The surface that the nanobody covered was formed mainly by two helical stretches of its target, the small ribosomal subunit protein bS20c from the PX clade. It mixed leucines and small serines with charged side chains.

Target sequence: MANTKSSKKRIKTNKRNRIQNNSYKSLIKSHEKKHLSLIKSSSEQTSKGDEETSNSQALLRASFSSVVSQIDKAVKKNIIHKNTAIRKKTNLFKKTFPTVN

Starting nanobody (VHH): QVQLQESGGGLVQAGGSLKLSCTASGLTEKPVLMGWFRQIARKKREFVASIFDDGTGPNYLDSVKGRFIISRDDAKNTLYLQMNSLKPEDTAVYYCAALSALPYPSPGERAFYWGQGTQVTVSS

Computed backbone of the complex, before any changes:
């Protein structure tokens, strides 16, 4: 068992997977931070209610989609748990699209 | 004043390629997100692609995935769109757009900017 090609390959794969996982998590955090900064800027500009507000919301939606895509990719690669991803996406959605009250 | 200037449009045969450029000037802060929109005649502008300021997180309209590549050169404040395998339905005016994080803007500052557009025409 020890010193087989299968055993050596498994050890190599585990190290590569851990490094890759940290890179995905760091990228998700970076994209979440960038997206949150865009939410703050967009909400302070929306008081005028014009066509440019509608178009800036299209870019904000694109940013949201990019972050969600990165989170979903991490779930498919087993980097983060499905429940963690659902919580992250739900919190991000609520901040991006607040309900009118 | 902030200006976004597109270039690289033109007439191309179906299956051909074009590379669009967008140069940003007059910005006090680097836009956090930049992207491309297109307007087909008599229709609303539609999102094509976007990318974060560090060149990561590209996002694409489904119909252009695998054919278009968005990229960004931070040092030149320039956004690119490499368009490959062009189809007649890609014919549109392509606009560059930018979204900045300006939570406390000075008078005259805006978070969102458009370019003037560049025509792309794909003949069959």
């Amino acid at each position: 068992m020890a010193n087989t090609k299968s055993s050596k390959k498994r050890i190599k794969t585990n190290k590569r997977n851990r490094i890759q996982n940290n890179s995905y998590k760091s990228l998700i955090k970076s994209h979440e931070k960038k997206h949150l900064s865009l939410i703050k800027s967009s909400s302070e500009q929306t008081s005028k209610g014009d066509e440019e507000t509608s178009n800036s919301q299209a870019l904000l939606r694109a940013s949201f989609s990019s972050v969600v895509s990165q989170i979903d990719k991490a779930v498919k690669k087993n980097i983060i748990h499905k429940n963690t991803a659902i919580r992250k996406k739900t919190n991000l959605f609520k901040k991006t699209f607040p309900t009118v009250n | 004043q902030v200006q976004l200037q597109e270039s690289g449009g033109g007439l191309v045969q179906a299956g051909g390629s074009l590379k669009l450029s967008c140069t940003a000037s007059g910005l006090t802060e680097k836009p956090v997100l930049m992207g491309w929109f297109r307007q087909i005649a008599r229709k609303k502008r539609e999102f094509v692609a976007s990318i974060f300021d560090d060149g990561t997180g590209p996002n694409y309209l489904d119909s252009v995935k695998g054919r278009f590549i968005i990229s960004r050169d931070d040092a030149k404040n320039t956004l690119y769109l490499q368009m490959n395998s062009l189809k007649p339905e890609d014919t549109a005016v392509y606009y560059c757009a930018a979204l900045s994080a300006l939570p406390y803007p000075s008078p005259g500052e805006r978070a969102f900017y458009w370019g003037q557009g560049t025509q792309v025409t794909v003949s069959s």

Residues are numbered sequentially along each chain, without an antibody numbering scheme. All structures and effects on binding came from computer modelling, and none was measured. Each trial altered the best design so far, called the reference, and was compared with it.

The first trial was L33F, in the binder's CDR1, where leucine lay against target L38, L59 and S63. Predicted affinity decreased, and the model could not place the variant with confidence. A rigid, bulkier ring may have fitted poorly where leucine had nestled among the target's own leucines.

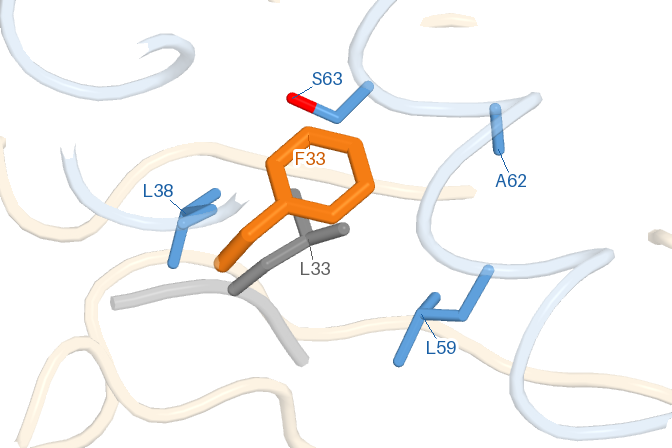
L33F beside target L38, L59 and S63, with the old side chain gray, the new one orange and target residues blue. Only one of the repeated predictions is pictured each time, with dashes for its possible hydrogen bonds; the text goes by what most predictions agree on, which may be fewer bonds.

In CDR3, F112K replaced a ring that rested on target N55, S56 and L59. Predicted affinity stayed about level, so the reference was kept. The lysine found no lasting contact and binder R110 lost its salt bridge to target E52, while binder A97 reached target L59. The ring's packing was apparently dispensable or compensated.

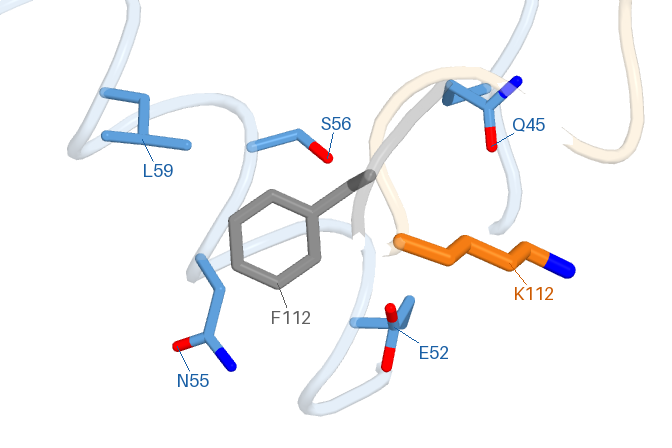
F112K near target N55, S56 and L59.

R110K changed the CDR3 arginine that formed the salt bridge with target E52. By the model, the variant was about as likely to bind as the reference, which stayed. Lysine made the same bridge, suggesting that either long, positive side chain could serve.

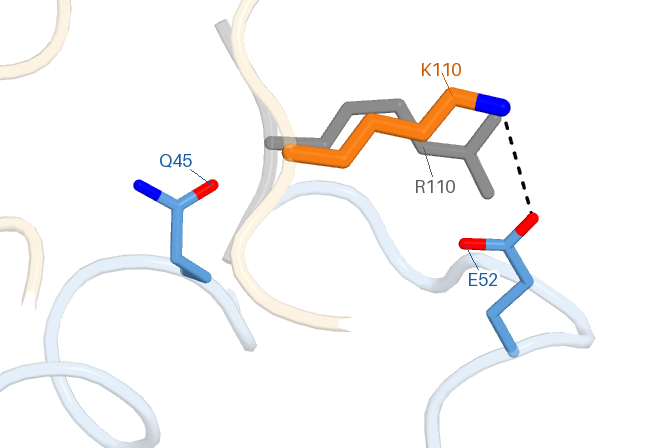
R110K with target Q45 and E52.

F112H returned to the phenylalanine lying on target N55, S56 and L59. The change was expected neither to help nor to hurt, and was set aside. Histidine touched only S56. Binder F52 and A97 gained contact with target V67 and L59 respectively, while binder L33 lost target L38. Such small rearrangements may have offset the missing packing.

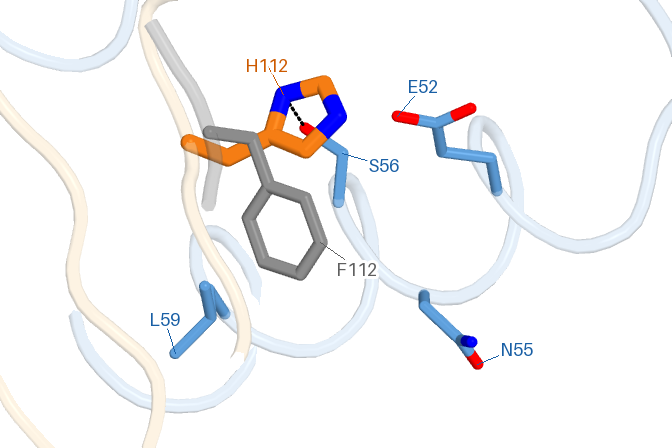
F112H among target E52, N55, S56 and L59.

F52V moved to CDR2, where phenylalanine pressed against target H31, K34 and S63. Predicted affinity fell sharply, and no reliable binding arrangement emerged. Valine is hydrophobic but short, and probably could not span the two helices as the ring had.

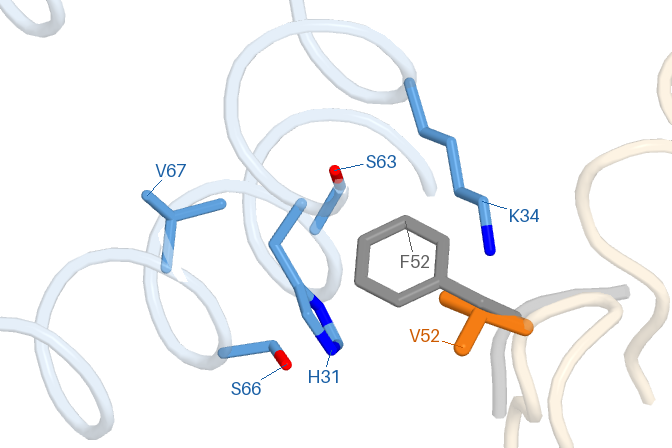
F52V with target H31, K34 and S63.

A101H altered a CDR3 alanine that only grazed target S37, L38 and S41. The model rated the variant much less likely to bind and left its position uncertain. An alanine with little contact can still sit in a tight space, and histidine may have been too large for this one.

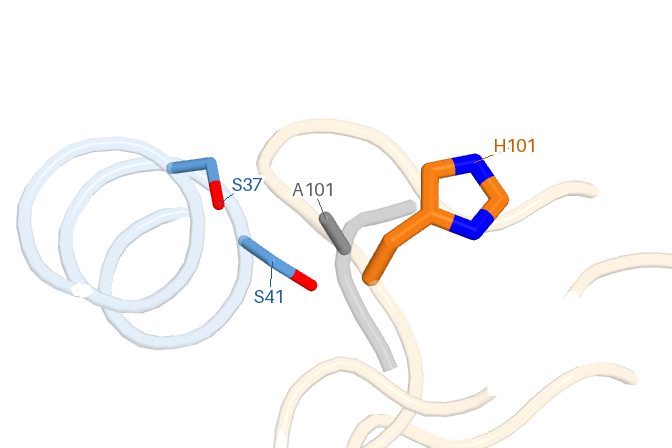
A101H overlaid on the reference pose, near target S37 and S41.

D54R reversed the charge of a CDR2 aspartate in marginal contact with target S30 and K34. This was expected to hurt badly. With no dependable complex to inspect, one inference was that the negative charge had suited the lysine-rich target, or had helped to shape the loop.

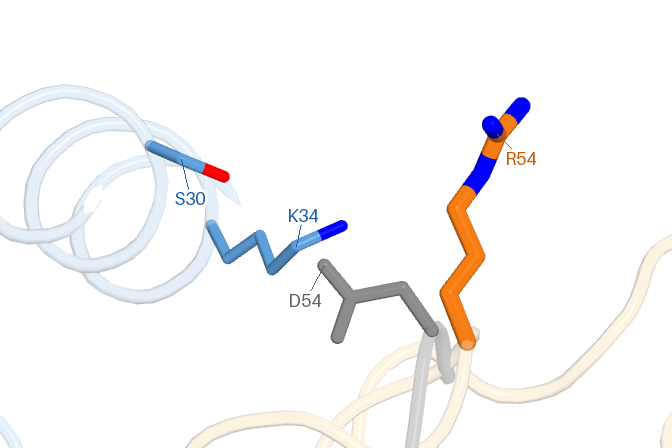
D54R superimposed on the reference pose, beside target S30 and K34.

D54L put an uncharged, hydrophobic side chain in place of the same aspartate at the edge of target S30 and K34. Predicted affinity again dropped steeply, without a trustworthy placement. Since leucine brought no positive charge, the loss of aspartate itself was a better common explanation than repulsion alone.

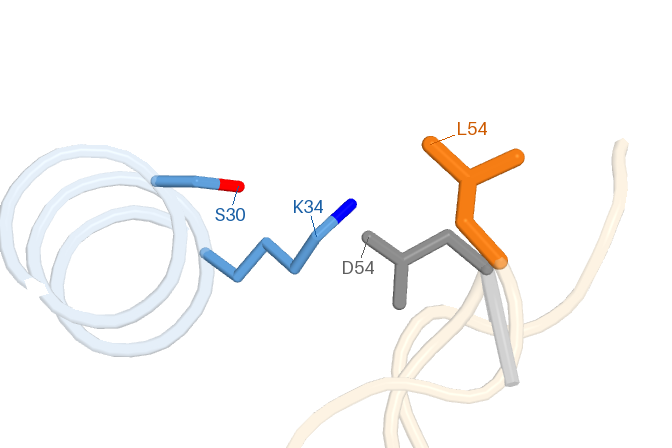
D54L laid onto the reference pose, with target S30 and K34.

F52Q exchanged the ring against target H31, K34 and S63 for a flexible amide. The variant was far less likely to bind, by the model, which settled on no clear complex. Glutamine had more reach than valine but presumably lacked the broad, flat face for packing.

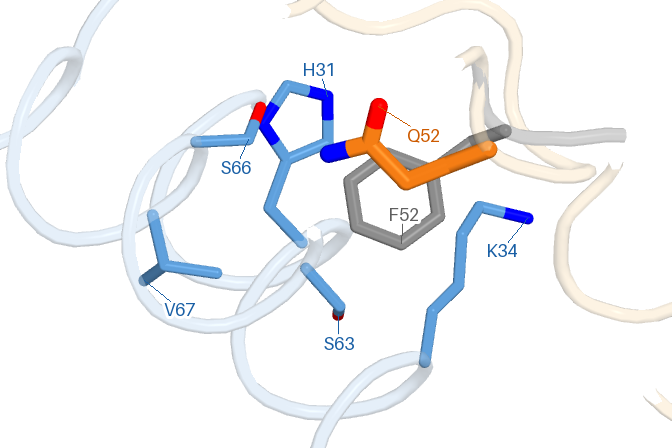
F52Q set on the reference pose, facing target H31, K34 and S63.

F52N tried a shorter amide in place of the phenylalanine on target H31, K34 and S63. A large decrease in predicted affinity followed, and the docking was again uncertain. Hydrogen-bonding ability alone did not seem to make up for lost ring surface.

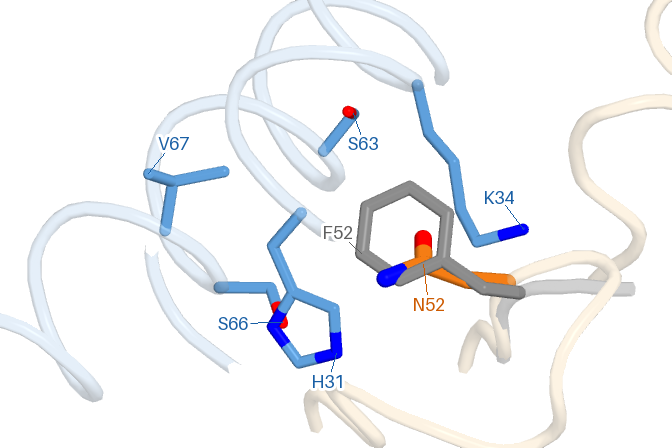
F52N overlaid on the reference pose, near target H31, K34 and S63.

A101N revisited the alanine that skimmed target S37, L38 and S41. It was expected to hurt severely, and the model gave no secure fit. Asparagine can pair with serines, but like histidine it needed more room than alanine, which may have mattered more.

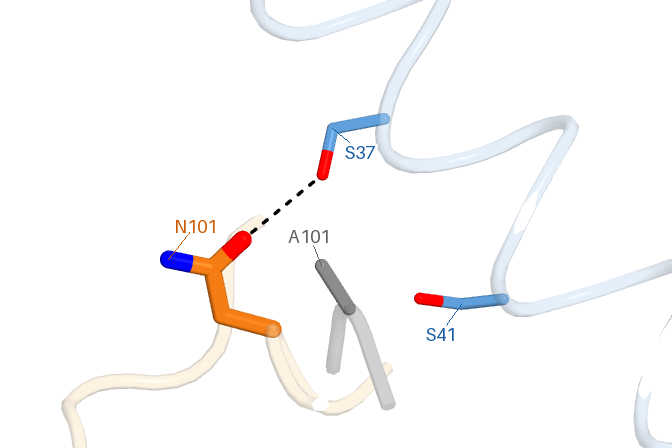
A101N next to target S37 and S41.

S50D+D53T made two changes in CDR2, where S50 had lightly touched target A62 and D53 had formed a salt bridge with target K34. Together they made binding much less likely in the model, with no convincing placement. Removing the bridge could have been costly, as could putting a charge near the nonpolar A62, but the trial did not separate the two.

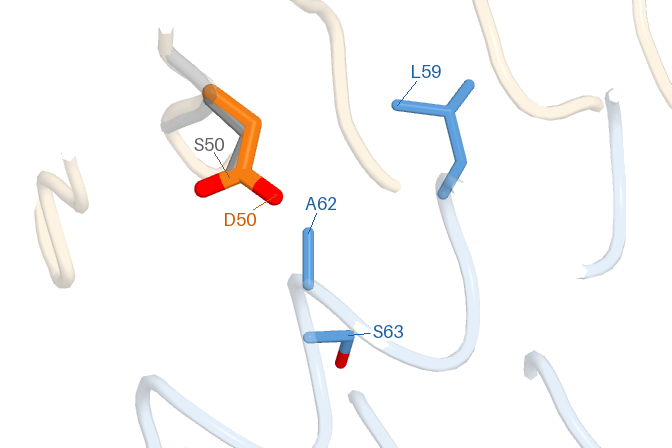
S50D, from S50D+D53T, laid onto the reference pose near target L59, A62 and S63.

F52H offered a different ring in place of the phenylalanine contacting target H31, K34 and S63. Predicted affinity decreased greatly, and the complex was poorly defined. Aromatic character was evidently not enough, perhaps because histidine's ring is smaller and more polar.

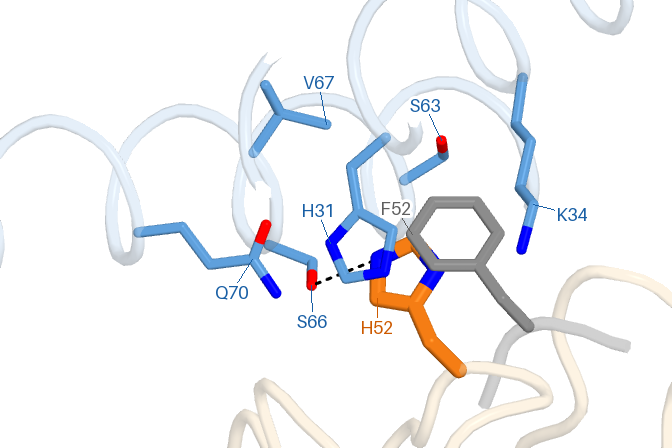
F52H with target H31, K34, S63 and S66.

R110Y replaced the arginine paired with target E52 by an uncharged aromatic residue. The model judged binding far less likely and could not dock the variant reliably. Lysine had been tolerated here, suggesting a preference for a flexible, positive side chain. Yet F112K had lost the same salt bridge at no clear cost, so tyrosine's shape may also have been to blame.

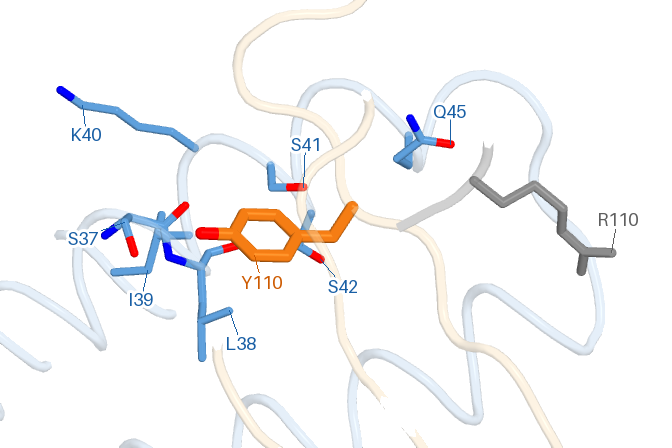
R110Y superimposed on the reference pose, with target L38, S41, S42 and Q45.

P105Y changed a CDR3 proline that only brushed target Q45. Predicted affinity increased, and this variant became the reference. The tyrosine made no consistent contact with the target, so the contacts did not explain the gain. An effect on the shape of the loop was one possibility.

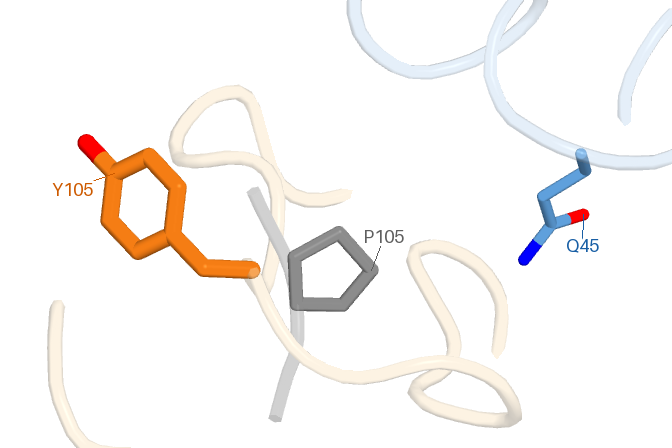
P105Y near target Q45.

With Y105 in place, A101D altered the alanine, which now rested on target S37. The change was expected to hurt greatly, and no credible arrangement was found. Histidine, asparagine and aspartate differ in charge but are all larger and more polar than alanine, pointing to a site that preferred a small nonpolar residue.

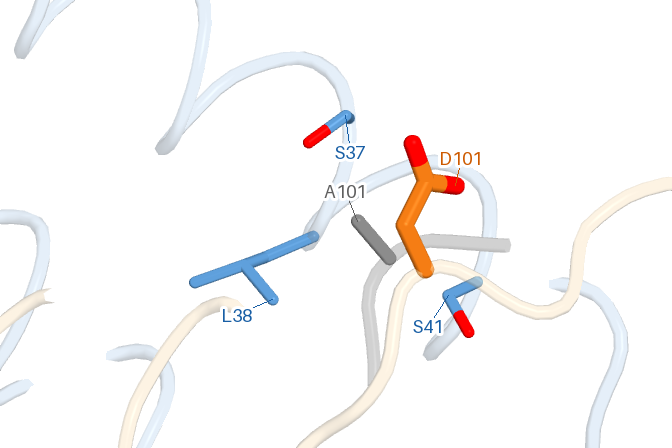
A101D set on the reference pose, beside target S37, L38 and S41.

F52Y added a hydroxyl to the ring that, in this reference, lay against target H31, K34, S63 and S66. The variant was more likely to bind, by the model, and took over as the reference. Tyrosine kept that packing and added hydrogen bonds to S63, including its backbone. Unlike the earlier replacements, it preserved the six-membered ring, which probably let the new polar contacts count as a net gain.

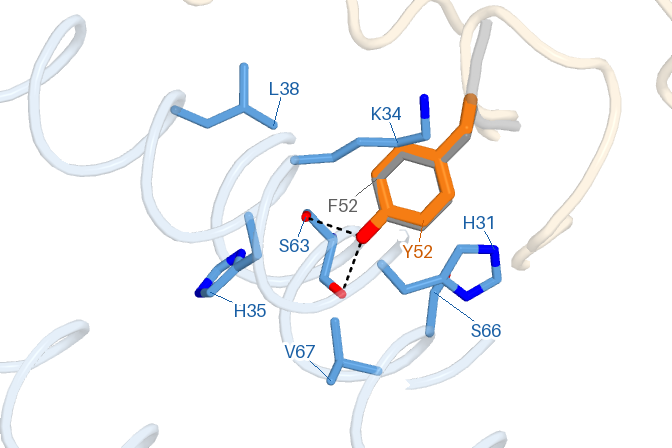
F52Y among target H31, K34, S63 and S66.

A111K lengthened a CDR3 alanine that sat against target S41 and Q45. Predicted affinity was essentially unchanged, and the reference stood. Lysine hydrogen-bonded to the backbone of S41 and lay along S41 and S42, but no longer packed against Q45. There seemed to be room for a long side chain, although these contacts brought no net benefit.

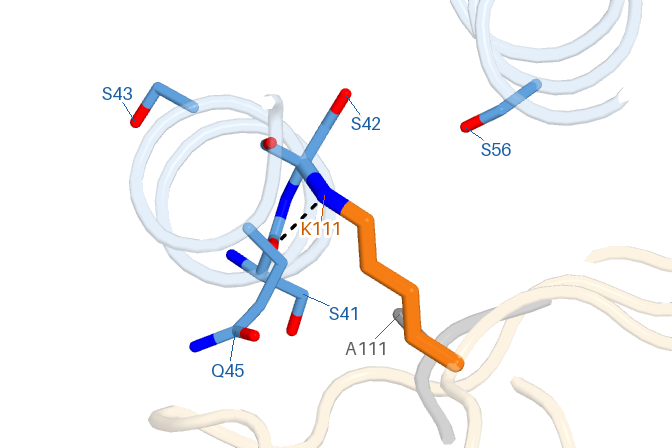
A111K with target S41, S42 and Q45.

L102V+A111Y combined two CDR3 changes, at a leucine that scarcely met target S41 and at the alanine against target S41 and Q45. The pair was expected to help and was kept. V102 made a backbone hydrogen bond to S41, while Y111 packed against target L38, S41, S42, Q45 and S56 and hydrogen-bonded to the backbone of L38. Binder L99 also reached S56, and binder S100 lost its backbone bond to S41. The tyrosine plausibly filled space between the helices, but neither change was tested alone, so the credit belonged to the pair.

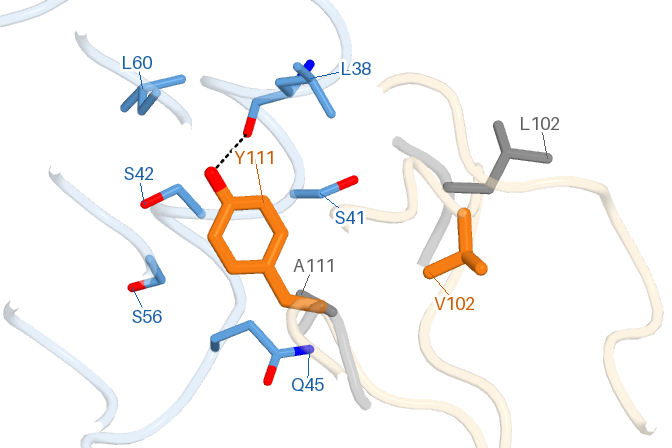
L102V+A111Y with target L38, S41, S42, Q45 and S56.

The best design overall carried F52Y+L102V+P105Y+A111Y. By the model it was far more likely to bind than the starting nanobody, and its interface was predicted with confidence.

Final sequence: QVQLQESGGGLVQAGGSLKLSCTASGLTEKPVLMGWFRQIARKKREFVASIYDDGTGPNYLDSVKGRFIISRDDAKNTLYLQMNSLKPEDTAVYYCAALSAVPYYSPGERYFYWGQGTQVTVSS

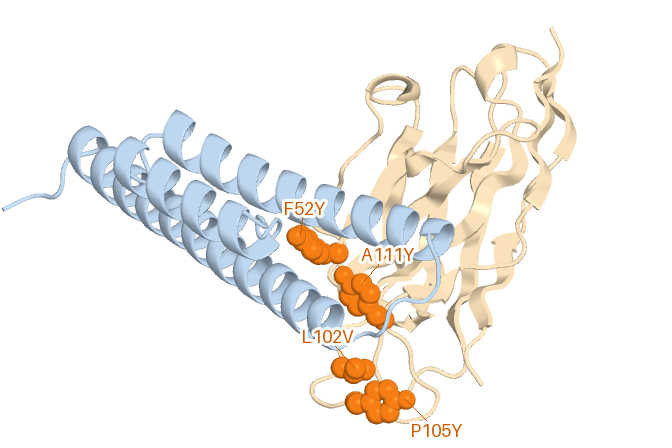
The final complex, with the target pale blue, the binder pale orange and the changed side chains as orange spheres.

Taken together, the predictions favored a large aromatic ring at binder position 52, best of all tyrosine, packed against target H31 and K34 and hydrogen-bonded to S63. They favored leucine at binder 33 against target L38 and L59, a patch also covered by binder L99. Near target K34 they favored keeping binder D54, along with S50 and the salt-bridging D53, which were tested only together. In CDR3 they favored alanine at 101, arginine or lysine at 110 opposite target E52, tyrosine at 105, and V102 together with Y111 along the stretch from target L38 to Q45. Binder position 112 was tolerant. The changes to avoid, by the model, were smaller or non-aromatic residues at binder 52, larger polar ones at 101, loss of the aspartate at 54, and the aromatic rings tried at 33 and 110.